# Nanobody variants against a ProQ/FinO family protein

The target is a ProQ/FinO family protein from Morganellaceae.

Target sequence: MAKHWTIFNEPEAKPLMIGIKEVMIAEVKDKGLDIPESHIKQGLRSYISRKTYLKALTLGGNRFDMNGRPKGEITPQQQALAKQMLVEWAKKIAM

Starting nanobody sequence: QLQLVETGGGLVKPGGSLRLSCVVSGFTDDDYGMAWVRQAPGKELEWVSSIIEFIGIIYYEDSVKGRFTISTDNAKNTLYLQMSSLKPEDTAVYYCARFSLTSLTIQYWGQGTQVTVSS

Co-folded model of the target and the binder:
């Protein structure tokens, strides 16, 4: 997964587009890539579970596809929720 | 497909308790969180509490901390909100919601259950 889409290797996470999993699966089929759907699901779960991903949502701005192209935006409501969740994440670690 | 059904609402005196239940049915293979969201008359929607089990994050709105407890029973596919020390300002329609972890958008809503806290 990371060998094919370099966005997943970057040290800072980028907010992902809504529907990213389906778009990635479609590209695998279209290009005949040797990437099982289970690896896509695992890789996305790993990526979105990172504190840096939640932090990226708190900053607002664009969402990106797996090729780094802008695809949508973070709404103010989503940004506010991300900020609240980041606070709770910090509390979980401190305990 | 995915359905969320809330129960447990009703009329209760201040200081009382209620437990809301949300039965989840249907298929999903995406990573998600669950939430309780409320709307008081004439007010905006307010996220009351959310849970992301596989990361271990639980969020509570400041006004309900220490009074409300969110939990799940995976064997019953049920989300709970235990509400205690209820106040008139807790009066609202309470919705069970499922949200995407990727986007933090609500993808599925229940029909809502009315909670009324009044003398």
């Amino acid at each position: 997964m990371a060998k094919h889409w370099t966005i997943f290797n970057e040290p800072e996470a980028k907010p992902l587009m809504i529907g990213i999993k389906e778009v990635m699966i479609a590209e695998v089929k279209d290009k005949g890539l040797d990437i099982p759907e289970s690896h896509i699901k695992q890789g996305l779960r790993s990526y979105i579970s990172r504190k840096t991903y939640l932090k990226a949502l708190t900053l607002g701005g664009n969402r990106f596809d797996m090729n780094g192209r802008p695809k949508g935006e973070i709404t103010p409501q989503q940004q506010a929720l991300a900020k609240q969740m980041l606070v709770e994440w910090a509390k979980k670690i401190a305990m | 497909q995915l359905q969320l059904v809330e129960t447990g609402g009703g009329l209760v005196k201040p200081g009382g308790s209620l437990r809301l239940s949300c039965v989840v049915s249907g298929f999903t293979d995406d990573d998600y969180g669950m939430a309780w969201v409320r709307q008081a008359p004439g007010k905006e929607l307010e996220w009351v509490s959310s849970i992301i089990e596989f990361i271990g994050i639980i969020y509570y709105e400041d006004s309900v901390k220490g009074r409300f407890t969110i939990s799940t029973d995976n064997a019953k596919n049920t989300l709970y909100l235990q509400m205690s020390s209820l106040k008139p300002e807790d009066t609202a329609v309470y919705y069970c919601a499922r949200f995407s972890l990727t986007s933090l958008t609500i993808q599925y809503w229940g029909q809502g259950t009315q909670v009324t806290v009044s003398s």

All structures and effects on binding described here are computed predictions, not measurements.

Trial 1. I52L+Y59S changes two CDR2 residues of the starting design. I52 rests against target M85, while Y59 lies against target Q84 and hydrogen-bonds to it. The pair is best regarded as neutral for predicted binding, and the start remains the running best. L52 keeps the M85 contact, but S59 loses the hydrogen bond and only grazes target Q84, M85 and E88. The tyrosine may contribute little here, unless the two mutations offset each other.

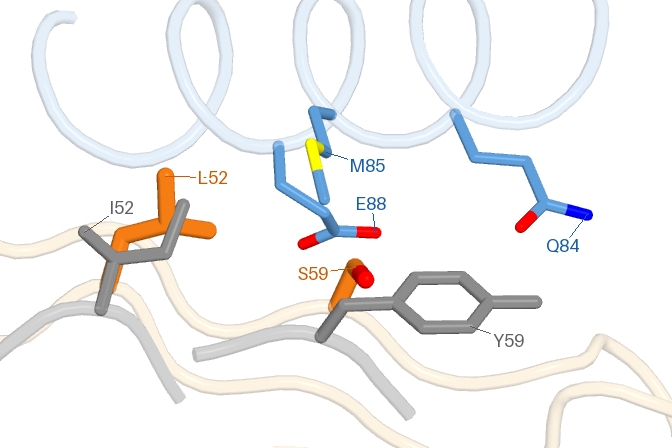
I52L+Y59S beside target Q84, M85 and E88, with old side chains in gray, new ones in orange and target residues in blue. In every panel, a dashed line is a polar contact in that particular model; the text follows the consensus of the predictions, so the two can differ.

Trial 2. T102Q lengthens a CDR3 residue that touches target L16 and makes backbone hydrogen bonds to target Y53 and R63. Versus the running best, this variant is probably the stronger binder, and T102Q is carried forward. Q102 gives up the R63 bond but hydrogen-bonds to the backbone of target L16 and M17 and reaches target I20 and I48. Binder D31 also gains contact with I48. The longer side chain likely helps by bringing an amide within reach of the target loop's main chain.

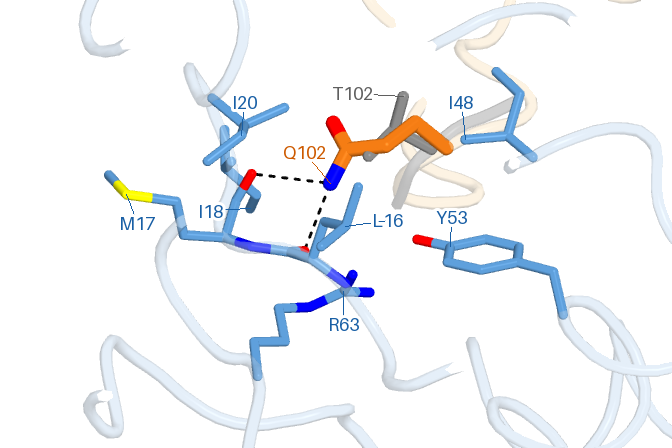
T102Q with target L16, M17, I20, I48, Y53 and R63.

Trial 3. F54D+L104W alters two loops. In CDR2, F54 lies against target R45 and S49; in CDR3, L104 sits among target L57, Q78, L81, A82 and M85. With this pair, the design likely ranks below the running best as a binder and is set aside. D54 has no lasting contact, W104 additionally reaches target L54, and binder F99 loses target M85. Either the missing phenyl ring or the bulk of tryptophan could be responsible.

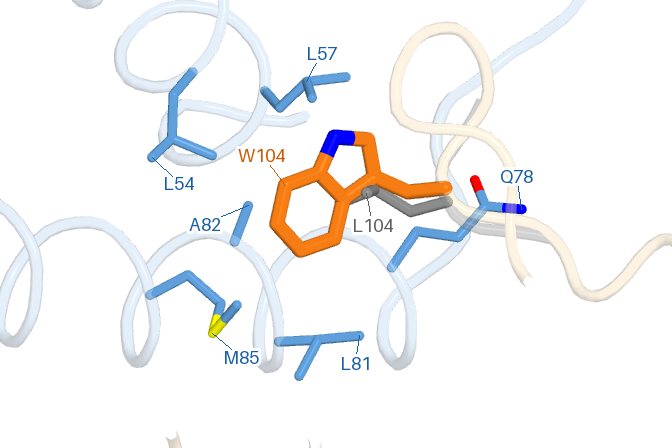
L104W with target L54, L57, Q78, L81, A82 and M85.

Trial 4. S103Q replaces a CDR3 serine that touches target I18 and makes a backbone hydrogen bond to target R63. Under S103Q, predicted affinity moves downward, so serine stays. Q103 keeps both interactions, and the contacts do not explain the decline.

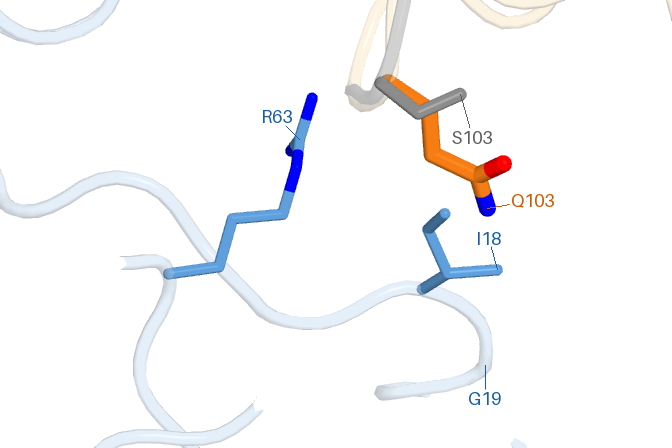
S103Q with target I18, G19 and R63.

Trial 5. I57H+I58N makes two CDR2 residues more polar. I57 rests on target W89, and I58 only brushes target E88. Predicted affinity after this pair is reduced, and neither mutation is kept. H57 touches target M85 and E88 instead of W89, while N58 has no stable partner. Hydrogen bonds from binder I55 to target K92 and from binder Y59 to target Q84 also disappear. Losing the nonpolar contact with W89 may unsettle the loop, although the two effects cannot be separated.

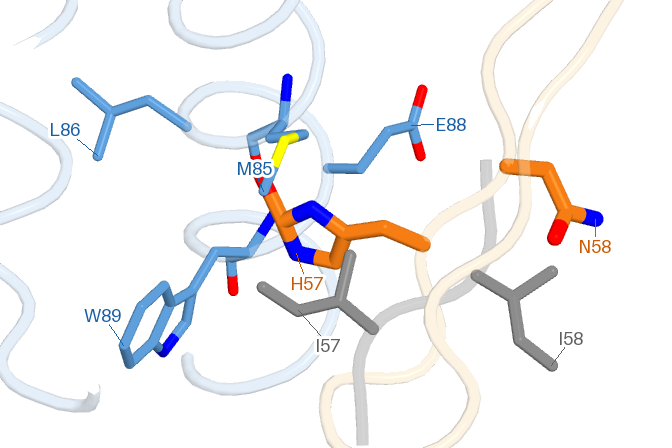
I57H+I58N with target M85, L86, E88 and W89.

Trial 6. G56S adds a small side chain to a CDR2 glycine that lightly touches target K92. With G56S, predicted affinity stays about where it was, and glycine is retained. S56 has the same marginal contact, which suggests that its hydroxyl finds nothing useful to engage.

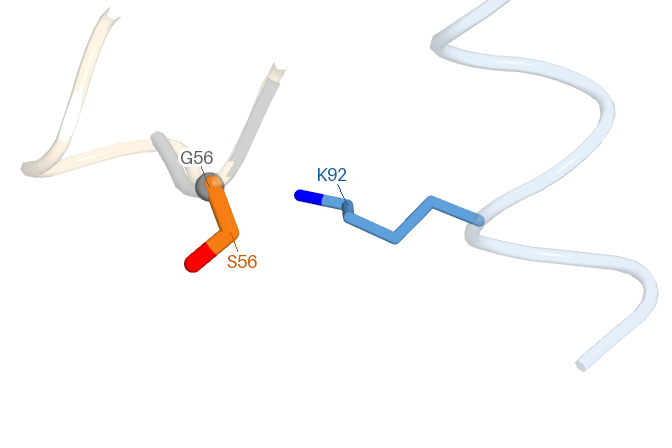
G56S with target K92.

Trial 7. I55E places a charge in CDR2, where I55 lies against target S49 and W89 and makes a backbone hydrogen bond to target K92. This mutation can be read as a downgrade to predicted binding and is not kept. E55 holds on to W89 and K92 but loses S49, and binder F54 loses target R45. A carboxylate is probably costly to shield from water beside the W89 ring.

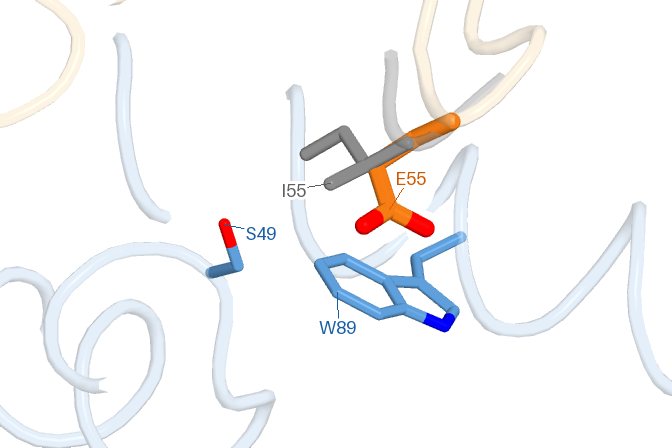
I55E with target S49 and W89.

Trial 8. S103F substitutes an aromatic ring for the serine next to target I18 and R63. Versus the running best, this variant is probably a much weaker binder, and it is dropped. The complex cannot be modelled reliably, so no contacts are assigned to F103. Together with S103Q, the result suggests limited room at this position.

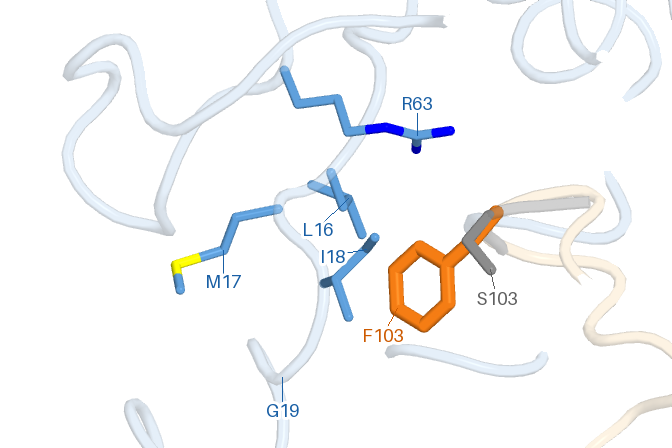
S103F with target L16, M17, I18, G19 and R63.

Trial 9. D30F replaces a CDR1 aspartate that has no persistent target contact in the running best. With D30F, the design likely ranks alongside the running best as a binder, and aspartate stays. F30 reaches target K21 and L44, but these added contacts apparently bring no net benefit.

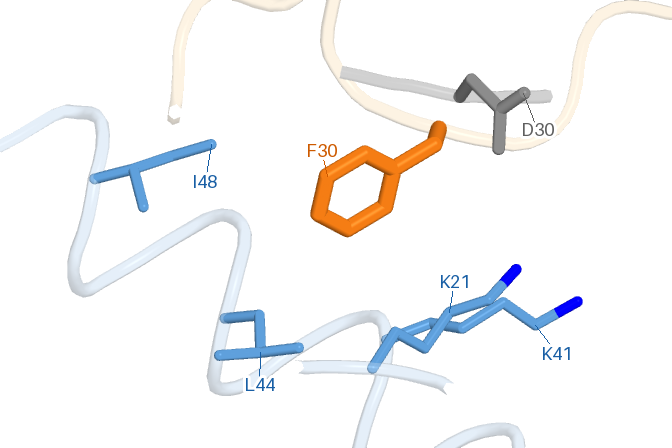
D30F with target K21, K41, L44 and I48.

Trial 10. L104H exchanges the leucine surrounded by target L57, Q78, L81, A82 and M85 for histidine. Under L104H, predicted affinity moves sharply downward, and leucine is retained. The binder's placement becomes too uncertain to read contacts from. A polar, flat ring is probably a poor match for this largely hydrophobic pocket between helices.

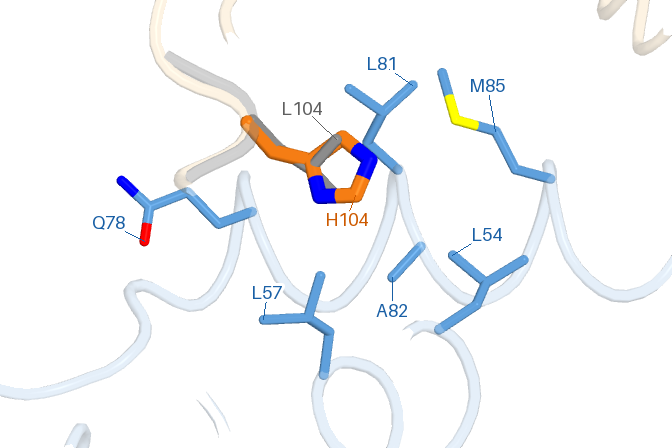
L104H with target L54, L57, Q78, L81, A82 and M85.

Trial 11. I55E+I57L changes both isoleucines that touch target W89; I55 also contacts target S49 and K92. Expected affinity after the pair is reduced, and the running best stands. No dependable binding geometry emerges. Since I55E alone is unfavorable in trial 7, the glutamate could account for the loss, leaving the effect of I57L unresolved.

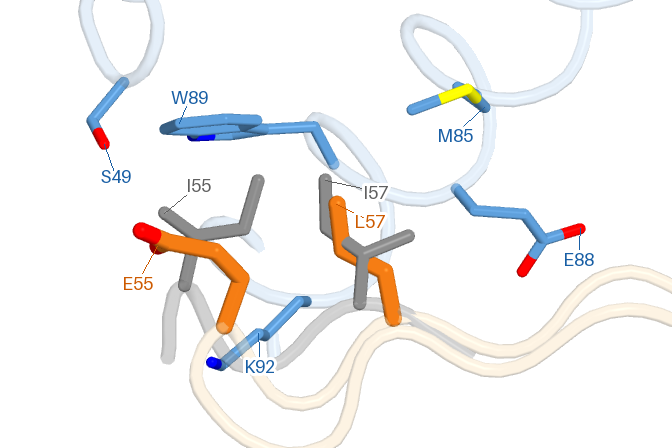
I55E+I57L with target S49, M85, E88, W89 and K92.

Trial 12. I57L+L101F combines a mutation in CDR2, where I57 touches target W89, with one in CDR3, where L101 touches target I48. With this pair, predicted affinity rises substantially, and both mutations join the running best. Binder L57 spans target M85, E88 and W89, F101 meets target L54, and binder F54 picks up target I48. Broader nonpolar packing against the helices is the likely reason, but neither mutation can be credited alone.

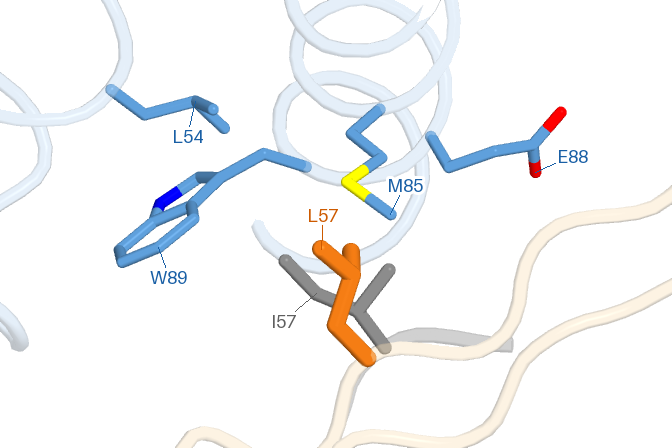
I57L with target L54, M85, E88 and W89.

Trial 13. I52T puts a smaller, polar residue at a CDR2 position that now only grazes target M85. It counts as an upgrade to predicted binding and is carried forward. T52 itself makes no sustained target contact, but binder framework residue W47 now reaches M85. The benefit may be indirect, with the smaller side chain letting its neighbors settle against the helix.

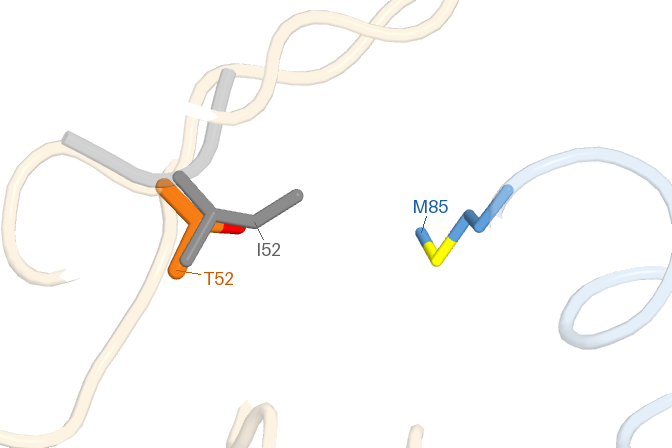
I52T with target M85.

Trial 14. I55N introduces an uncharged amide in place of the isoleucine against target S49 and W89. Versus the running best, this variant is probably the weaker binder and is set aside. N55 keeps only the backbone hydrogen bond to target K92. Binder F54 shifts from target R45 and I48 to S49 and W89, and binder W47 loses target M85. As with I55E, the site appears to prefer a nonpolar side chain.

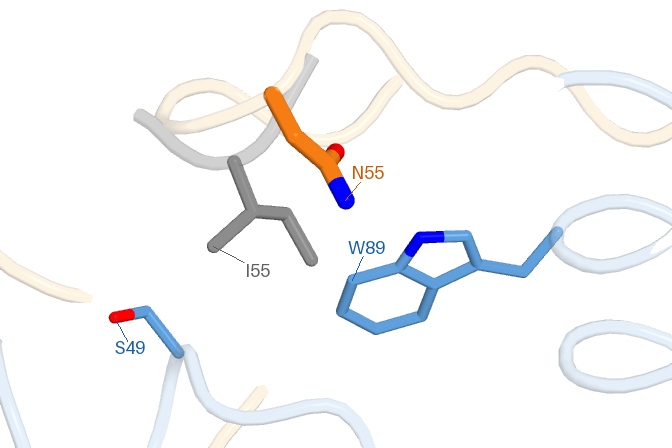
I55N with target S49 and W89.

Trial 15. I55V+S103D shortens the residue against target S49, W89 and K92 and adds a charge at the serine beside target I18 and R63. With this pair, the design likely ranks level with the running best as a binder, and neither mutation is adopted. Both positions keep their contacts, and D103 adds a salt bridge to R63. However, binder Q102 loses target I20 and its hydrogen bond to target L16, so gains and losses may cancel.

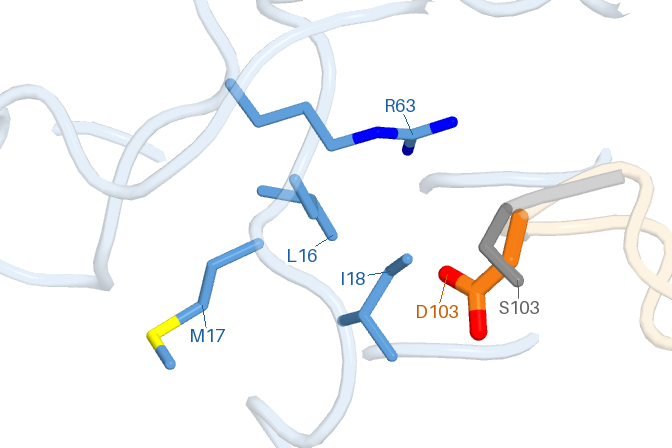
S103D with target L16, M17, I18 and R63.

Trial 16. L104W, this time alone, enlarges the residue among target L57, Q78, L81, A82 and M85. Under L104W, computed affinity moves steeply downward, and leucine stays. W104 keeps these neighbors and adds target L54. Elsewhere, binder W47 and F99 both lose target M85, and the contacts around target I48 rearrange. The indole probably overfills the pocket and displaces nearby parts of the binder.

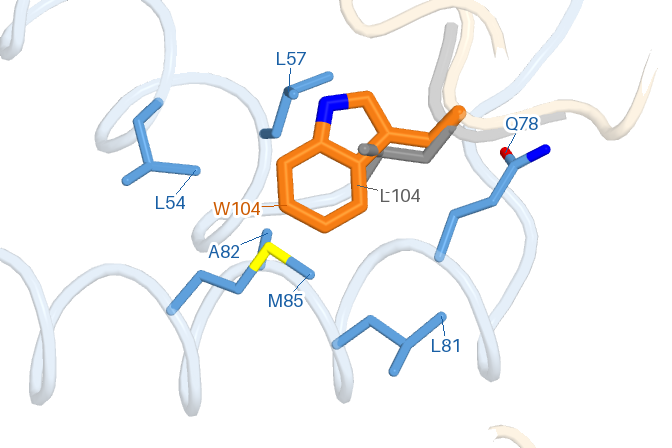
L104W with target L54, L57, Q78, L81, A82 and M85.

Trial 17. Q102K replaces the glutamine that hydrogen-bonds to the backbone of target L16 and M17 and touches target I20 and I48. Predicted affinity after Q102K is reduced, so glutamine is retained. K102 preserves the I20 and I48 contacts and a backbone hydrogen bond to target Y53, but not the bonds to L16 and M17. Length alone appears insufficient without the amide.

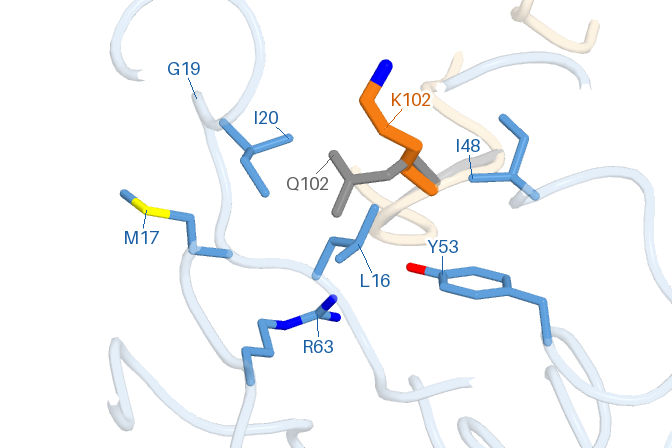
Q102K with target L16, M17, I20, I48 and Y53.

Trial 18. Q102W puts an indole in place of the same glutamine, which engages target L16, M17, I20, I48 and Y53. With Q102W, predicted affinity falls markedly, and the mutation is dropped. W102 lies against target M17, I18, I48 and Y53 and makes backbone hydrogen bonds to Y53 and target R63. This packing apparently cannot replace the amide's bonds to the target main chain, and the extra bulk may add a further cost.

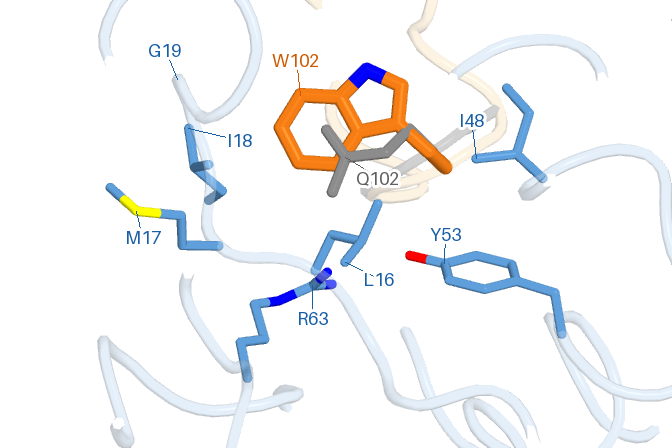
Q102W with target L16, M17, I18, I48, Y53 and R63.

Trial 19. G56W places a large side chain on the glycine that skims target K92. It is best seen as neutral for predicted binding, and the running best is unchanged. Like serine, tryptophan hardly engages K92, which suggests that side chains here point away from the target.

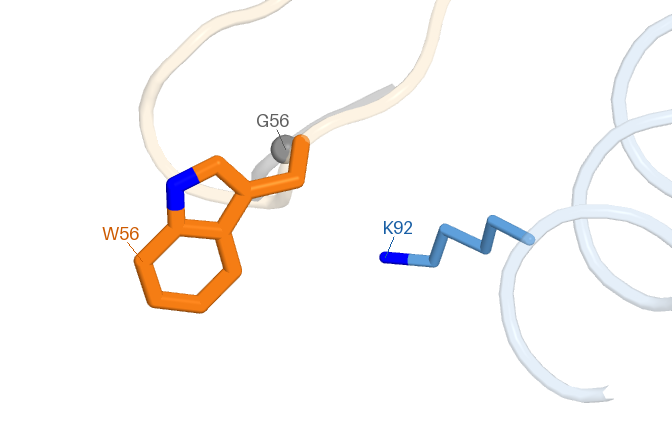
G56W with target K92.

The best design overall carries I52T+I57L+L101F+T102Q. It is predicted to bind far better than the start, and its interface is modelled with confidence.

Final nanobody sequence: QLQLVETGGGLVKPGGSLRLSCVVSGFTDDDYGMAWVRQAPGKELEWVSSITEFIGLIYYEDSVKGRFTISTDNAKNTLYLQMSSLKPEDTAVYYCARFSFQSLTIQYWGQGTQVTVSS

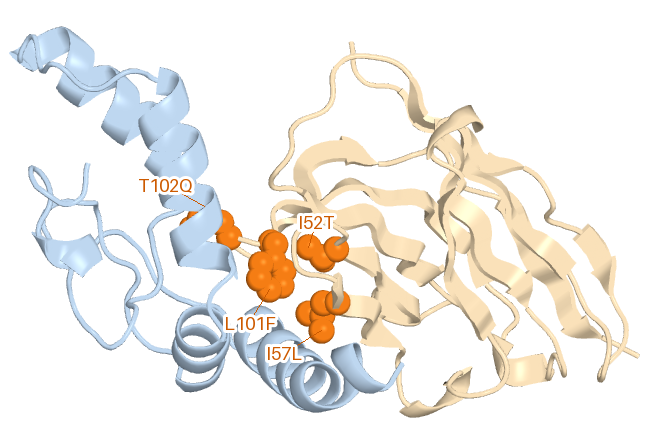
The final complex, with the target in pale blue, the binder in pale orange and the side chains that differ from the start as orange spheres.

The predictions favor an interface carried by CDR3 and CDR2. In CDR3, they favor glutamine at 102 to hydrogen-bond with the backbone of target L16 and M17, a short side chain at 103 beside target I18 and R63, and leucine at 104 in the pocket lined by target L57, L81, A82 and M85. In CDR2, they favor a branched nonpolar residue at 55 against target S49 and W89, and threonine at 52. Binder L57 and F101 are favored as a pair, the first covering target M85, E88 and W89 and the second target L54. Binder W47, F54, Y59 and F99 supply further packing, and binder D29, D30 and K65 form salt bridges with target K21, R45 and E88, respectively.

The predictions disfavor polar or charged residues at binder position 55, lysine or tryptophan at 102, long or bulky residues at 103, and histidine or tryptophan at 104. Positions 30 and 56 tolerate the mutations tried but gain nothing from them. Overall, predicted binding depends more on matching each site's size and polarity than on touching additional target residues.